# Side-chain swaps in an antibody Fv against a Sutterella regulator

The target is a LuxR C-terminal-related transcriptional regulator from Sutterella, possibly a single domain of it: MALKKSPAYGVVTQVDAPQEPLSEREEQVARLVLSGLTNRDIAERLGLSKRTVEFFRANAMRKLGAHNAKELRHRFKLRYP

The starting binder is an antibody Fv: VH: EVQLVESGGGLVQPGKSLKLSCEASGFTFSEYHMHWVRQAPGRGLESVAYINSRGTLIKYADAVKGRFTVSRDNAKNLLFLQMNILKSEDTAMYYCARDDDEDDYWGQGTMVTVSS VL: DIQMTQSPSSLPASLGDRVTINCQASQDIEGVLNWYQQKPGKAPKLLIYYASKLADGVPSRFSGSGSGRDSSFTISSLESEDIGSYYCQQLYEPPYTFGPGTKLEIK

Here is the predicted structure of the unmutated complex.
Amino acid sequence: MALKKSPAYGVVTQVDAPQEPLSEREEQVARLVLSGLTNRDIAERLGLSKRTVEFFRANAMRKLGAHNAKELRHRFKLRYP
Amino acid sequence: EVQLVESGGGLVQPGKSLKLSCEASGFTFSEYHMHWVRQAPGRGLESVAYINSRGTLIKYADAVKGRFTVSRDNAKNLLFLQMNILKSEDTAMYYCARDDDEDDYWGQGTMVTVSS
Amino acid sequence: DIQMTQSPSSLPASLGDRVTINCQASQDIEGVLNWYQQKPGKAPKLLIYYASKLADGVPSRFSGSGSGRDSSFTISSLESEDIGSYYCQQLYEPPYTFGPGTKLEIK
Repeated sequence: MALKKSPAYGVVTQVDAPQEPLSEREEQVARLVLSGLTNRDIAERLGLSKRTVEFFRANAMRKLGAHNAKELRHRFKLRYP
Repeated sequence: EVQLVESGGGLVQPGKSLKLSCEASGFTFSEYHMHWVRQAPGRGLESVAYINSRGTLIKYADAVKGRFTVSRDNAKNLLFLQMNILKSEDTAMYYCARDDDEDDYWGQGTMVTVSS
Repeated sequence: DIQMTQSPSSLPASLGDRVTINCQASQDIEGVLNWYQQKPGKAPKLLIYYASKLADGVPSRFSGSGSGRDSSFTISSLESEDIGSYYCQQLYEPPYTFGPGTKLEIK
């Protein structure tokens, strides 16, 4: 555990820690999103519900710090060429 | 009101075949993945087969691979399970189920008894 | 297929007890797991989805947690209506396999 403390108080965060890696499913879903597939198409292909696809997509977006498809494509390609 | 009604169960001898049907109503059947689940008397739940909404991805439990075939007719709102080479361990209540995130919808089941 | 195990297989307990049931998958299922309650002669009832989220209308004494391969289900204070069988199910990869079940009985 890497701890970073502010001198003024005891709040501990992992500021500037390496980005949390995408899980296998999160990476898979992200690749399919960037290939242009809809959540329905991804759900069909992977045998997941649409809501489960949304769950993995949202997690991937959060982990990459992406707020839209353009940011997702950019950040994903930097980490998963 | 989502309804799933299974039919086609019965008493059958080992090695014989049986075809189950599930009629769906109250929702757009063609938009949902479907699966079959079974439960032997006094036993736990067991997945049998899965079919996605378009019928392009199909998966079977190991115990039934090569013997059972799942299919669907989206125009008629029907899900099917063709059961070949039945064994005594296939004796169970068979449920048709709609895959849903927060609520699973299950039929009442149809009983299949495989006995010599 | 993803194999699911569940412990204990049978759980005698007294009213008011805290009850915990464990479930383990043969691979990481990333929290994509449901818990069901089944009464004799009835279809299963969903209690918990995504390992930790309560289904609508389910009392708050039920809870779940899990990550990776391991999940647990807890009843904080057992009530007589909680008697039945409990199953975990992974929904990570079809076929959506179940654990073998835990039969919860009053001592």

The target site spans S23 to E26 and R40 to F56, and is mostly helical, with S23 and G47 to S49 in loops. Binder residues are marked heavy or light and numbered sequentially along each chain; unmarked residues belong to the target.

All structures and outcomes here are computed, and none has been measured. Each variant is built on and compared with the baseline, the best design so far.

## Heavy Y50R

Q: Heavy Y50, in CDR-H2, rests against target G47. What happens with arginine there?

A: The variant ranks lower, and its pose is uncertain. Glycine leaves the backbone exposed, which probably suits a flat ring better than a flexible, charged chain.

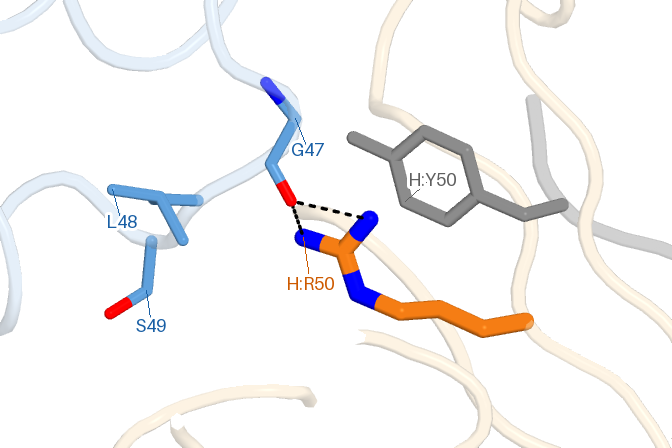
Heavy Y50R beside target G47, L48 and S49, with the old side chain gray, the new one orange and target residues blue, as in all close-ups. Throughout, dashed lines are the polar contacts of just the one model drawn; the discussion ignores those that don't recur across predictions.

## Light P94M

Q: Light P94, in CDR-L3, also lies against G47. How does methionine fare?

A: It gives a poorer predicted binder, with no reliable placement. Proline's compact ring may both fit this spot and brace the loop.

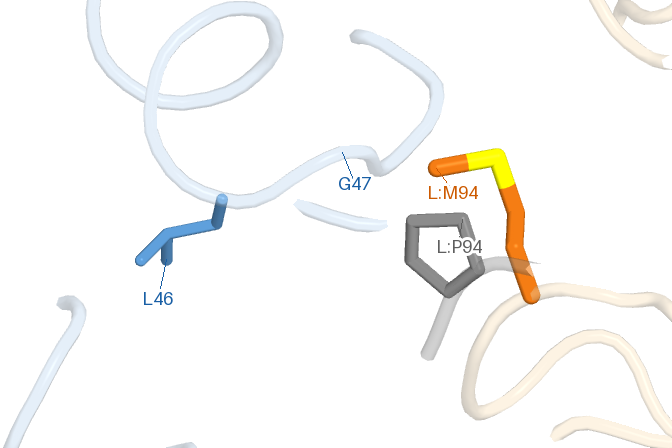
Light P94M beside target L46 and G47.

## Light E93N

Q: Light E93, in CDR-L3, only grazes R25. What does asparagine do?

A: The swap is predicted to be neutral and is not kept. Light N93 hydrogen-bonds to R25, but losing a negative charge near arginine may offset that.

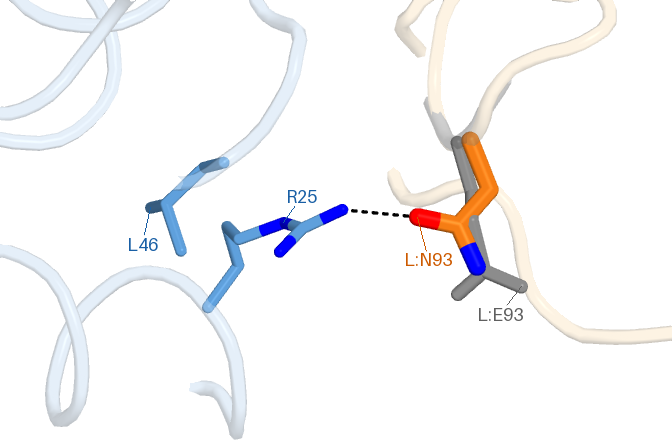
Light E93N beside target R25 and L46.

## Heavy L57A

Q: Heavy L57, in CDR-H2, brushes E44, R45, L46 and G47. What follows from trimming it to alanine?

A: The predicted effect is negative, and the docking becomes doubtful. Such faint contacts hardly explain this; leucine may support neighboring binder residues.

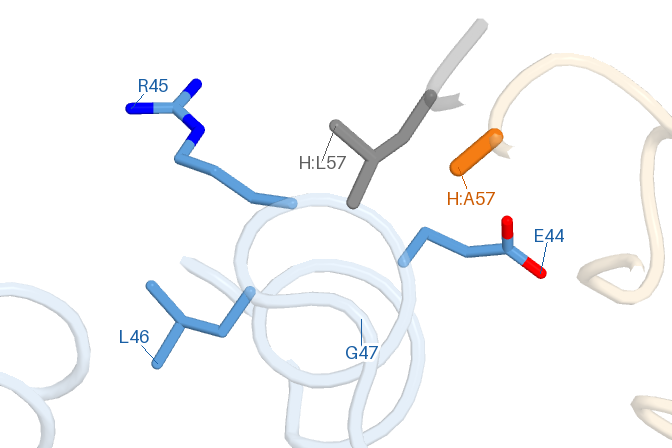
Heavy L57A beside target E44 to G47.

## Light E30G

Q: Light E30, in CDR-L1, hydrogen-bonds to S23, packs against F56 and sits near the like-charged E26. How does glycine compare?

A: It ranks lower, with no dependable pose. Losing the side-chain contacts and loosening the loop may outweigh any relief from repulsion.

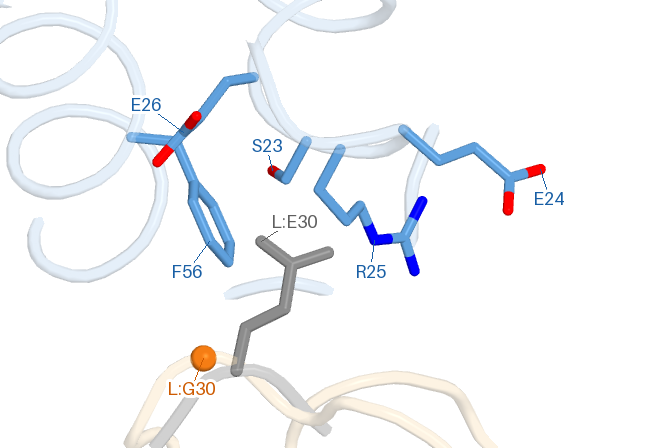
Light E30G beside target S23 to E26 and F56.

## Heavy N52K and heavy L57A

Q: Heavy N52, in CDR-H2, packs against E44 and hydrogen-bonds to its side chain and backbone, while heavy L57 skims E44 to G47. What if they become lysine and alanine?

A: The pair is predicted to be deleterious and leaves the pose unresolved. Heavy L57A already ranks lower alone, so lysine's part is unclear, though its charge evidently brings no rescue.

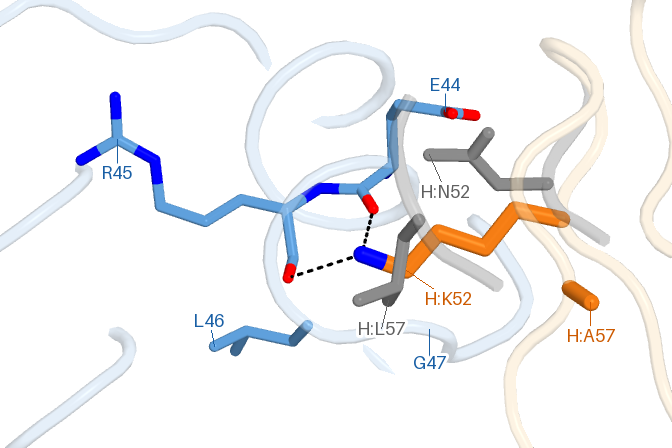
Heavy N52K and heavy L57A beside target E44 to G47.

## Light Y92D

Q: Light Y92, in CDR-L3, lies against R25 and F56, and its backbone hydrogen-bonds to R25. What does aspartate do here?

A: The variant ranks far lower and cannot be placed with confidence. Although aspartate could pair with arginine, the ring's broad packing surface probably matters more.

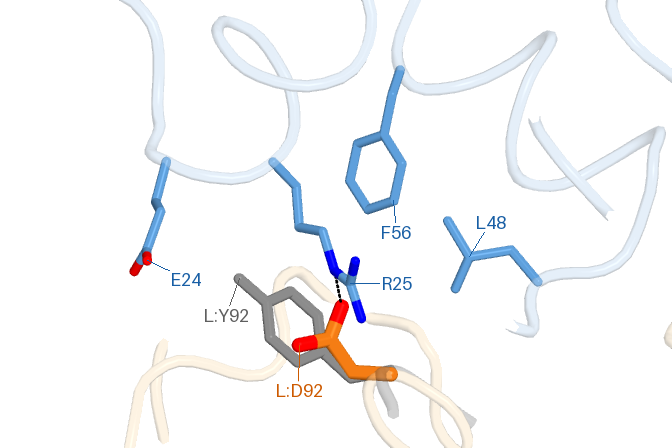
Light Y92D beside target E24, R25, L48 and F56.

## Light E30L and light P94G

Q: Light E30 touches S23 and F56 near E26, and light P94 meets G47. How do leucine and glycine, respectively, perform?

A: Together they make a much poorer predicted binder, with an uncertain pose. Neither is tested alone, but a lost hydrogen bond and a slacker CDR-L3 could both contribute.

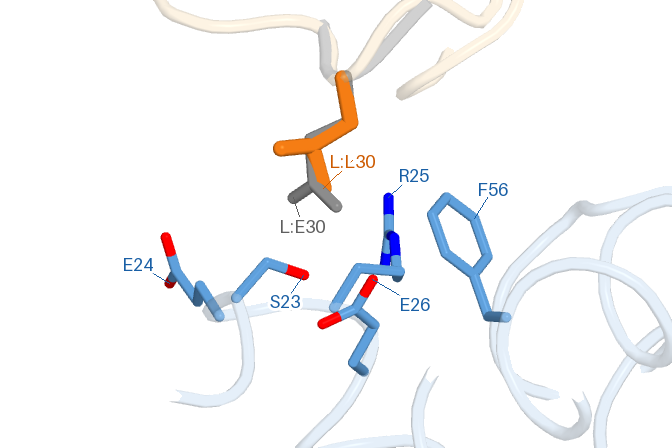
Light E30L, with the variant laid onto the earlier design's pose, beside target S23 to E26 and F56.

## Heavy S30I

Q: Heavy S30, in CDR-H1, hydrogen-bonds to R40 through its backbone. What changes with isoleucine?

A: The ranking is about the same, so serine stays. Heavy I30 makes only glancing contact with R40, suggesting that the bond contributes little.

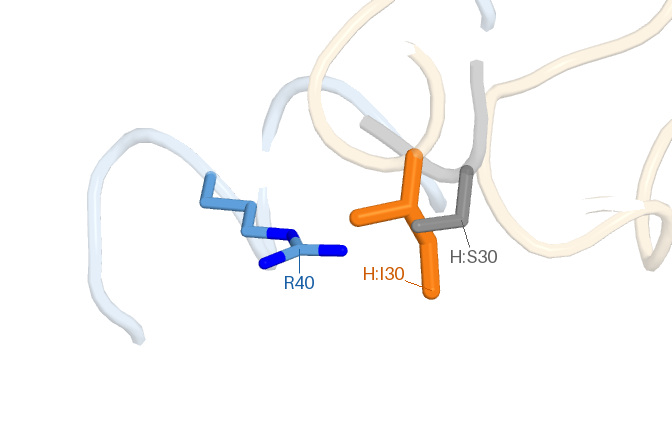
Heavy S30I beside target R40.

## Light E30G and light V32L

Q: In CDR-L1, light E30 contacts S23 and F56, and light V32 nestles against T52 and F56. What comes of glycine and leucine, respectively?

A: The predicted effect is strongly negative, and no trustworthy pose emerges. The drop exceeds that for light E30G alone, so leucine may crowd a space suited to valine, at least alongside that glycine.

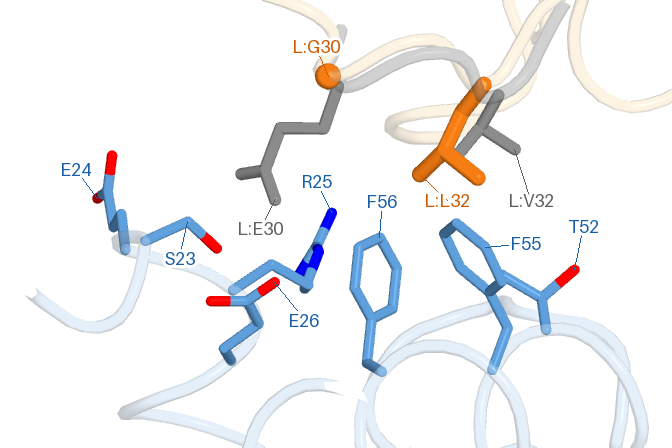
Light E30G and light V32L, laid onto the earlier design's pose, beside target S23 to E26, T52, F55 and F56.

## Heavy D99L

Q: Heavy D99, in CDR-H3, scarcely reaches S49. How does leucine fare?

A: The variant ranks far higher and becomes the baseline. Heavy L99 has no lasting target contact, but the pose shifts. Heavy H33 trades its hydrogen bond to the L48 backbone for packing on S49, heavy S53 bonds to R40, and light E30 packs against R25.

The benefit therefore looks indirect. Removing a charge from this acidic loop may reshape it or make it easier to bury.

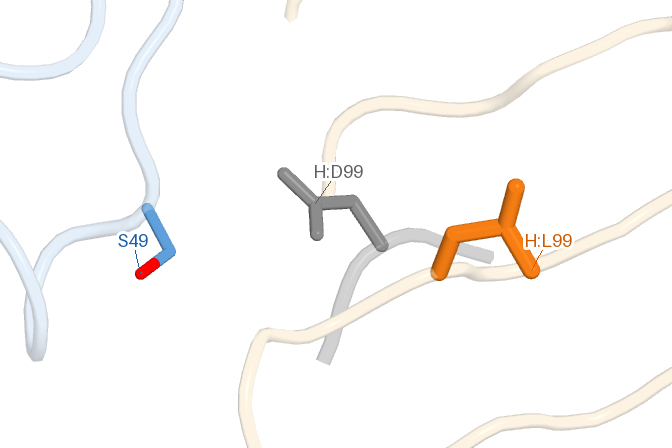
Heavy D99L beside target S49.

## Heavy Y50F and heavy S53G

Q: Heavy Y50 covers G47. Heavy S53, also in CDR-H2, hydrogen-bonds to R40 and E44, with a backbone bond to E44 too. What do phenylalanine and glycine, respectively, bring?

A: The pair is predicted to be beneficial, and both swaps join the baseline. Heavy F50 still covers G47, and heavy G53 keeps only the backbone bond. Heavy H33 leaves S49, packs against E44 and G47, and bonds to the A43 backbone.

Shedding the hydroxyls may allow a snugger fit, though neither swap can be credited alone.

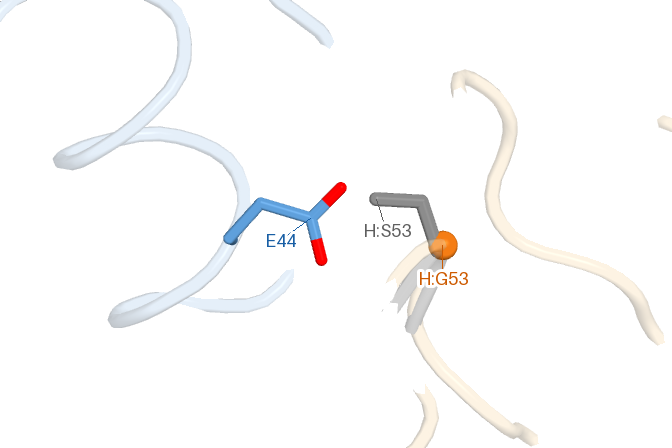
Heavy S53G beside target E44, with the old binder laid onto the new pose.

## Heavy R54Y

Q: Heavy R54, in CDR-H2, forms a salt bridge with D41 near the like-charged R40. It also packs against E44 and bonds to it through its own backbone. How does tyrosine compare?

A: The predicted effect is neutral, and arginine remains. Heavy Y54 keeps the E44 contacts, hydrogen-bonds to D41 and packs against R40. New packing and less repulsion plausibly balance the lost salt bridge.

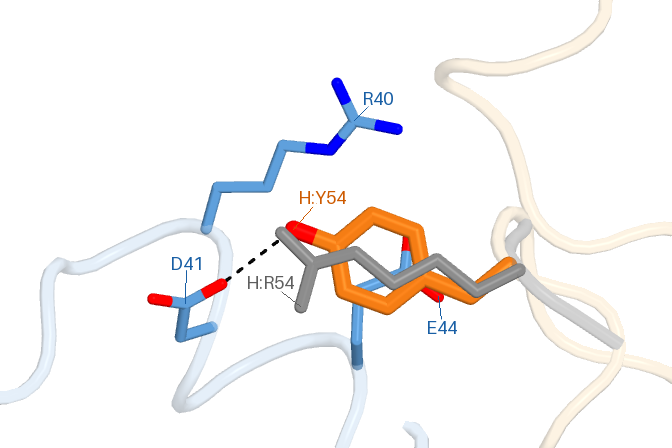
Heavy R54Y beside target R40, D41 and E44.

## Light I29V

Q: Light I29, in CDR-L1, makes no consistent contact with the target. What does valine do?

A: It ranks about level and is not carried forward. Light V29 also stays clear of the target, while light E30 gains packing on S23. The loop seems to absorb this small change.

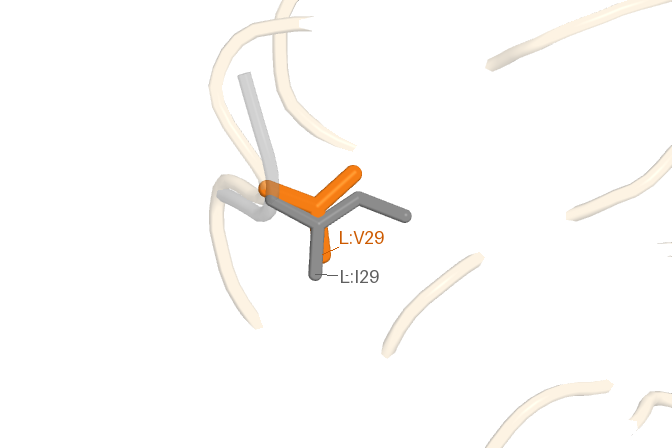
Light I29V, with no target residue close enough to be drawn.

## Light Y50R

Q: Light Y50, in CDR-L2, packs against F55 in the current baseline. What happens with arginine?

A: The result is a better predicted binder and the new baseline. Light R50 still lies against F55, while heavy D101 loses hydrogen bonds to S49 and T52. These contacts do not explain the gain, though arginine might form a cation–π interaction with F55 or temper the acidity of CDR-H3.

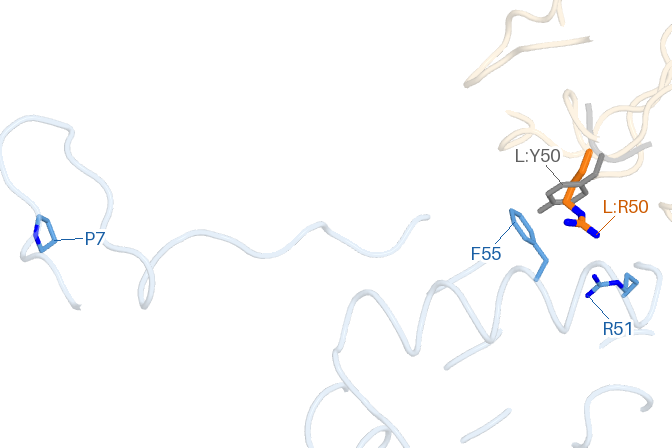
Light Y50R beside target P7, R51 and F55.

## What this target wants from a binder

The best design carries heavy D99L, heavy Y50F, heavy S53G and light Y50R. It ranks far higher than the start, and its interface is predicted with confidence.

Its sequence is: VH: EVQLVESGGGLVQPGKSLKLSCEASGFTFSEYHMHWVRQAPGRGLESVAFINGRGTLIKYADAVKGRFTVSRDNAKNLLFLQMNILKSEDTAMYYCARLDDEDDYWGQGTMVTVSS VL: DIQMTQSPSSLPASLGDRVTINCQASQDIEGVLNWYQQKPGKAPKLLIYRASKLADGVPSRFSGSGSGRDSSFTISSLESEDIGSYYCQQLYEPPYTFGPGTKLEIK

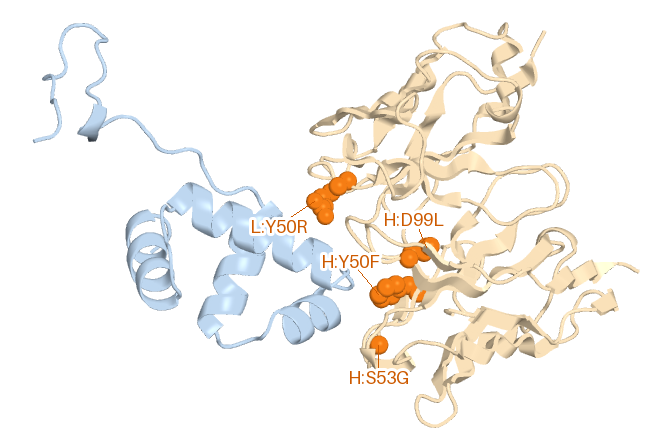
The final complex, with the target pale blue, the binder pale orange and side chains that differ from the start as orange spheres.

Around target G47, the predictions favor rings: an aromatic at heavy 50 and proline at light 94. Heavy H33 and light Y96 bond to the target backbone nearby, though neither is varied here. Target E44 is held by heavy N52 and the backbone of heavy G53 and R54, and heavy 54 accepts arginine or tyrosine.

Around target R25 and F56, the predictions favor keeping tyrosine at light 92, glutamate at light 30 and compact valine at light 32. Arginine at light 50 suits target F55. Heavy D101 and E102 meet target R51, the latter through a salt bridge, yet heavy 99 does far better as leucine than as aspartate.

The predictions argue against trimming heavy L57 or light E30, lengthening light P94 to methionine, and replacing the ring at heavy 50 or light 92 with a charged side chain.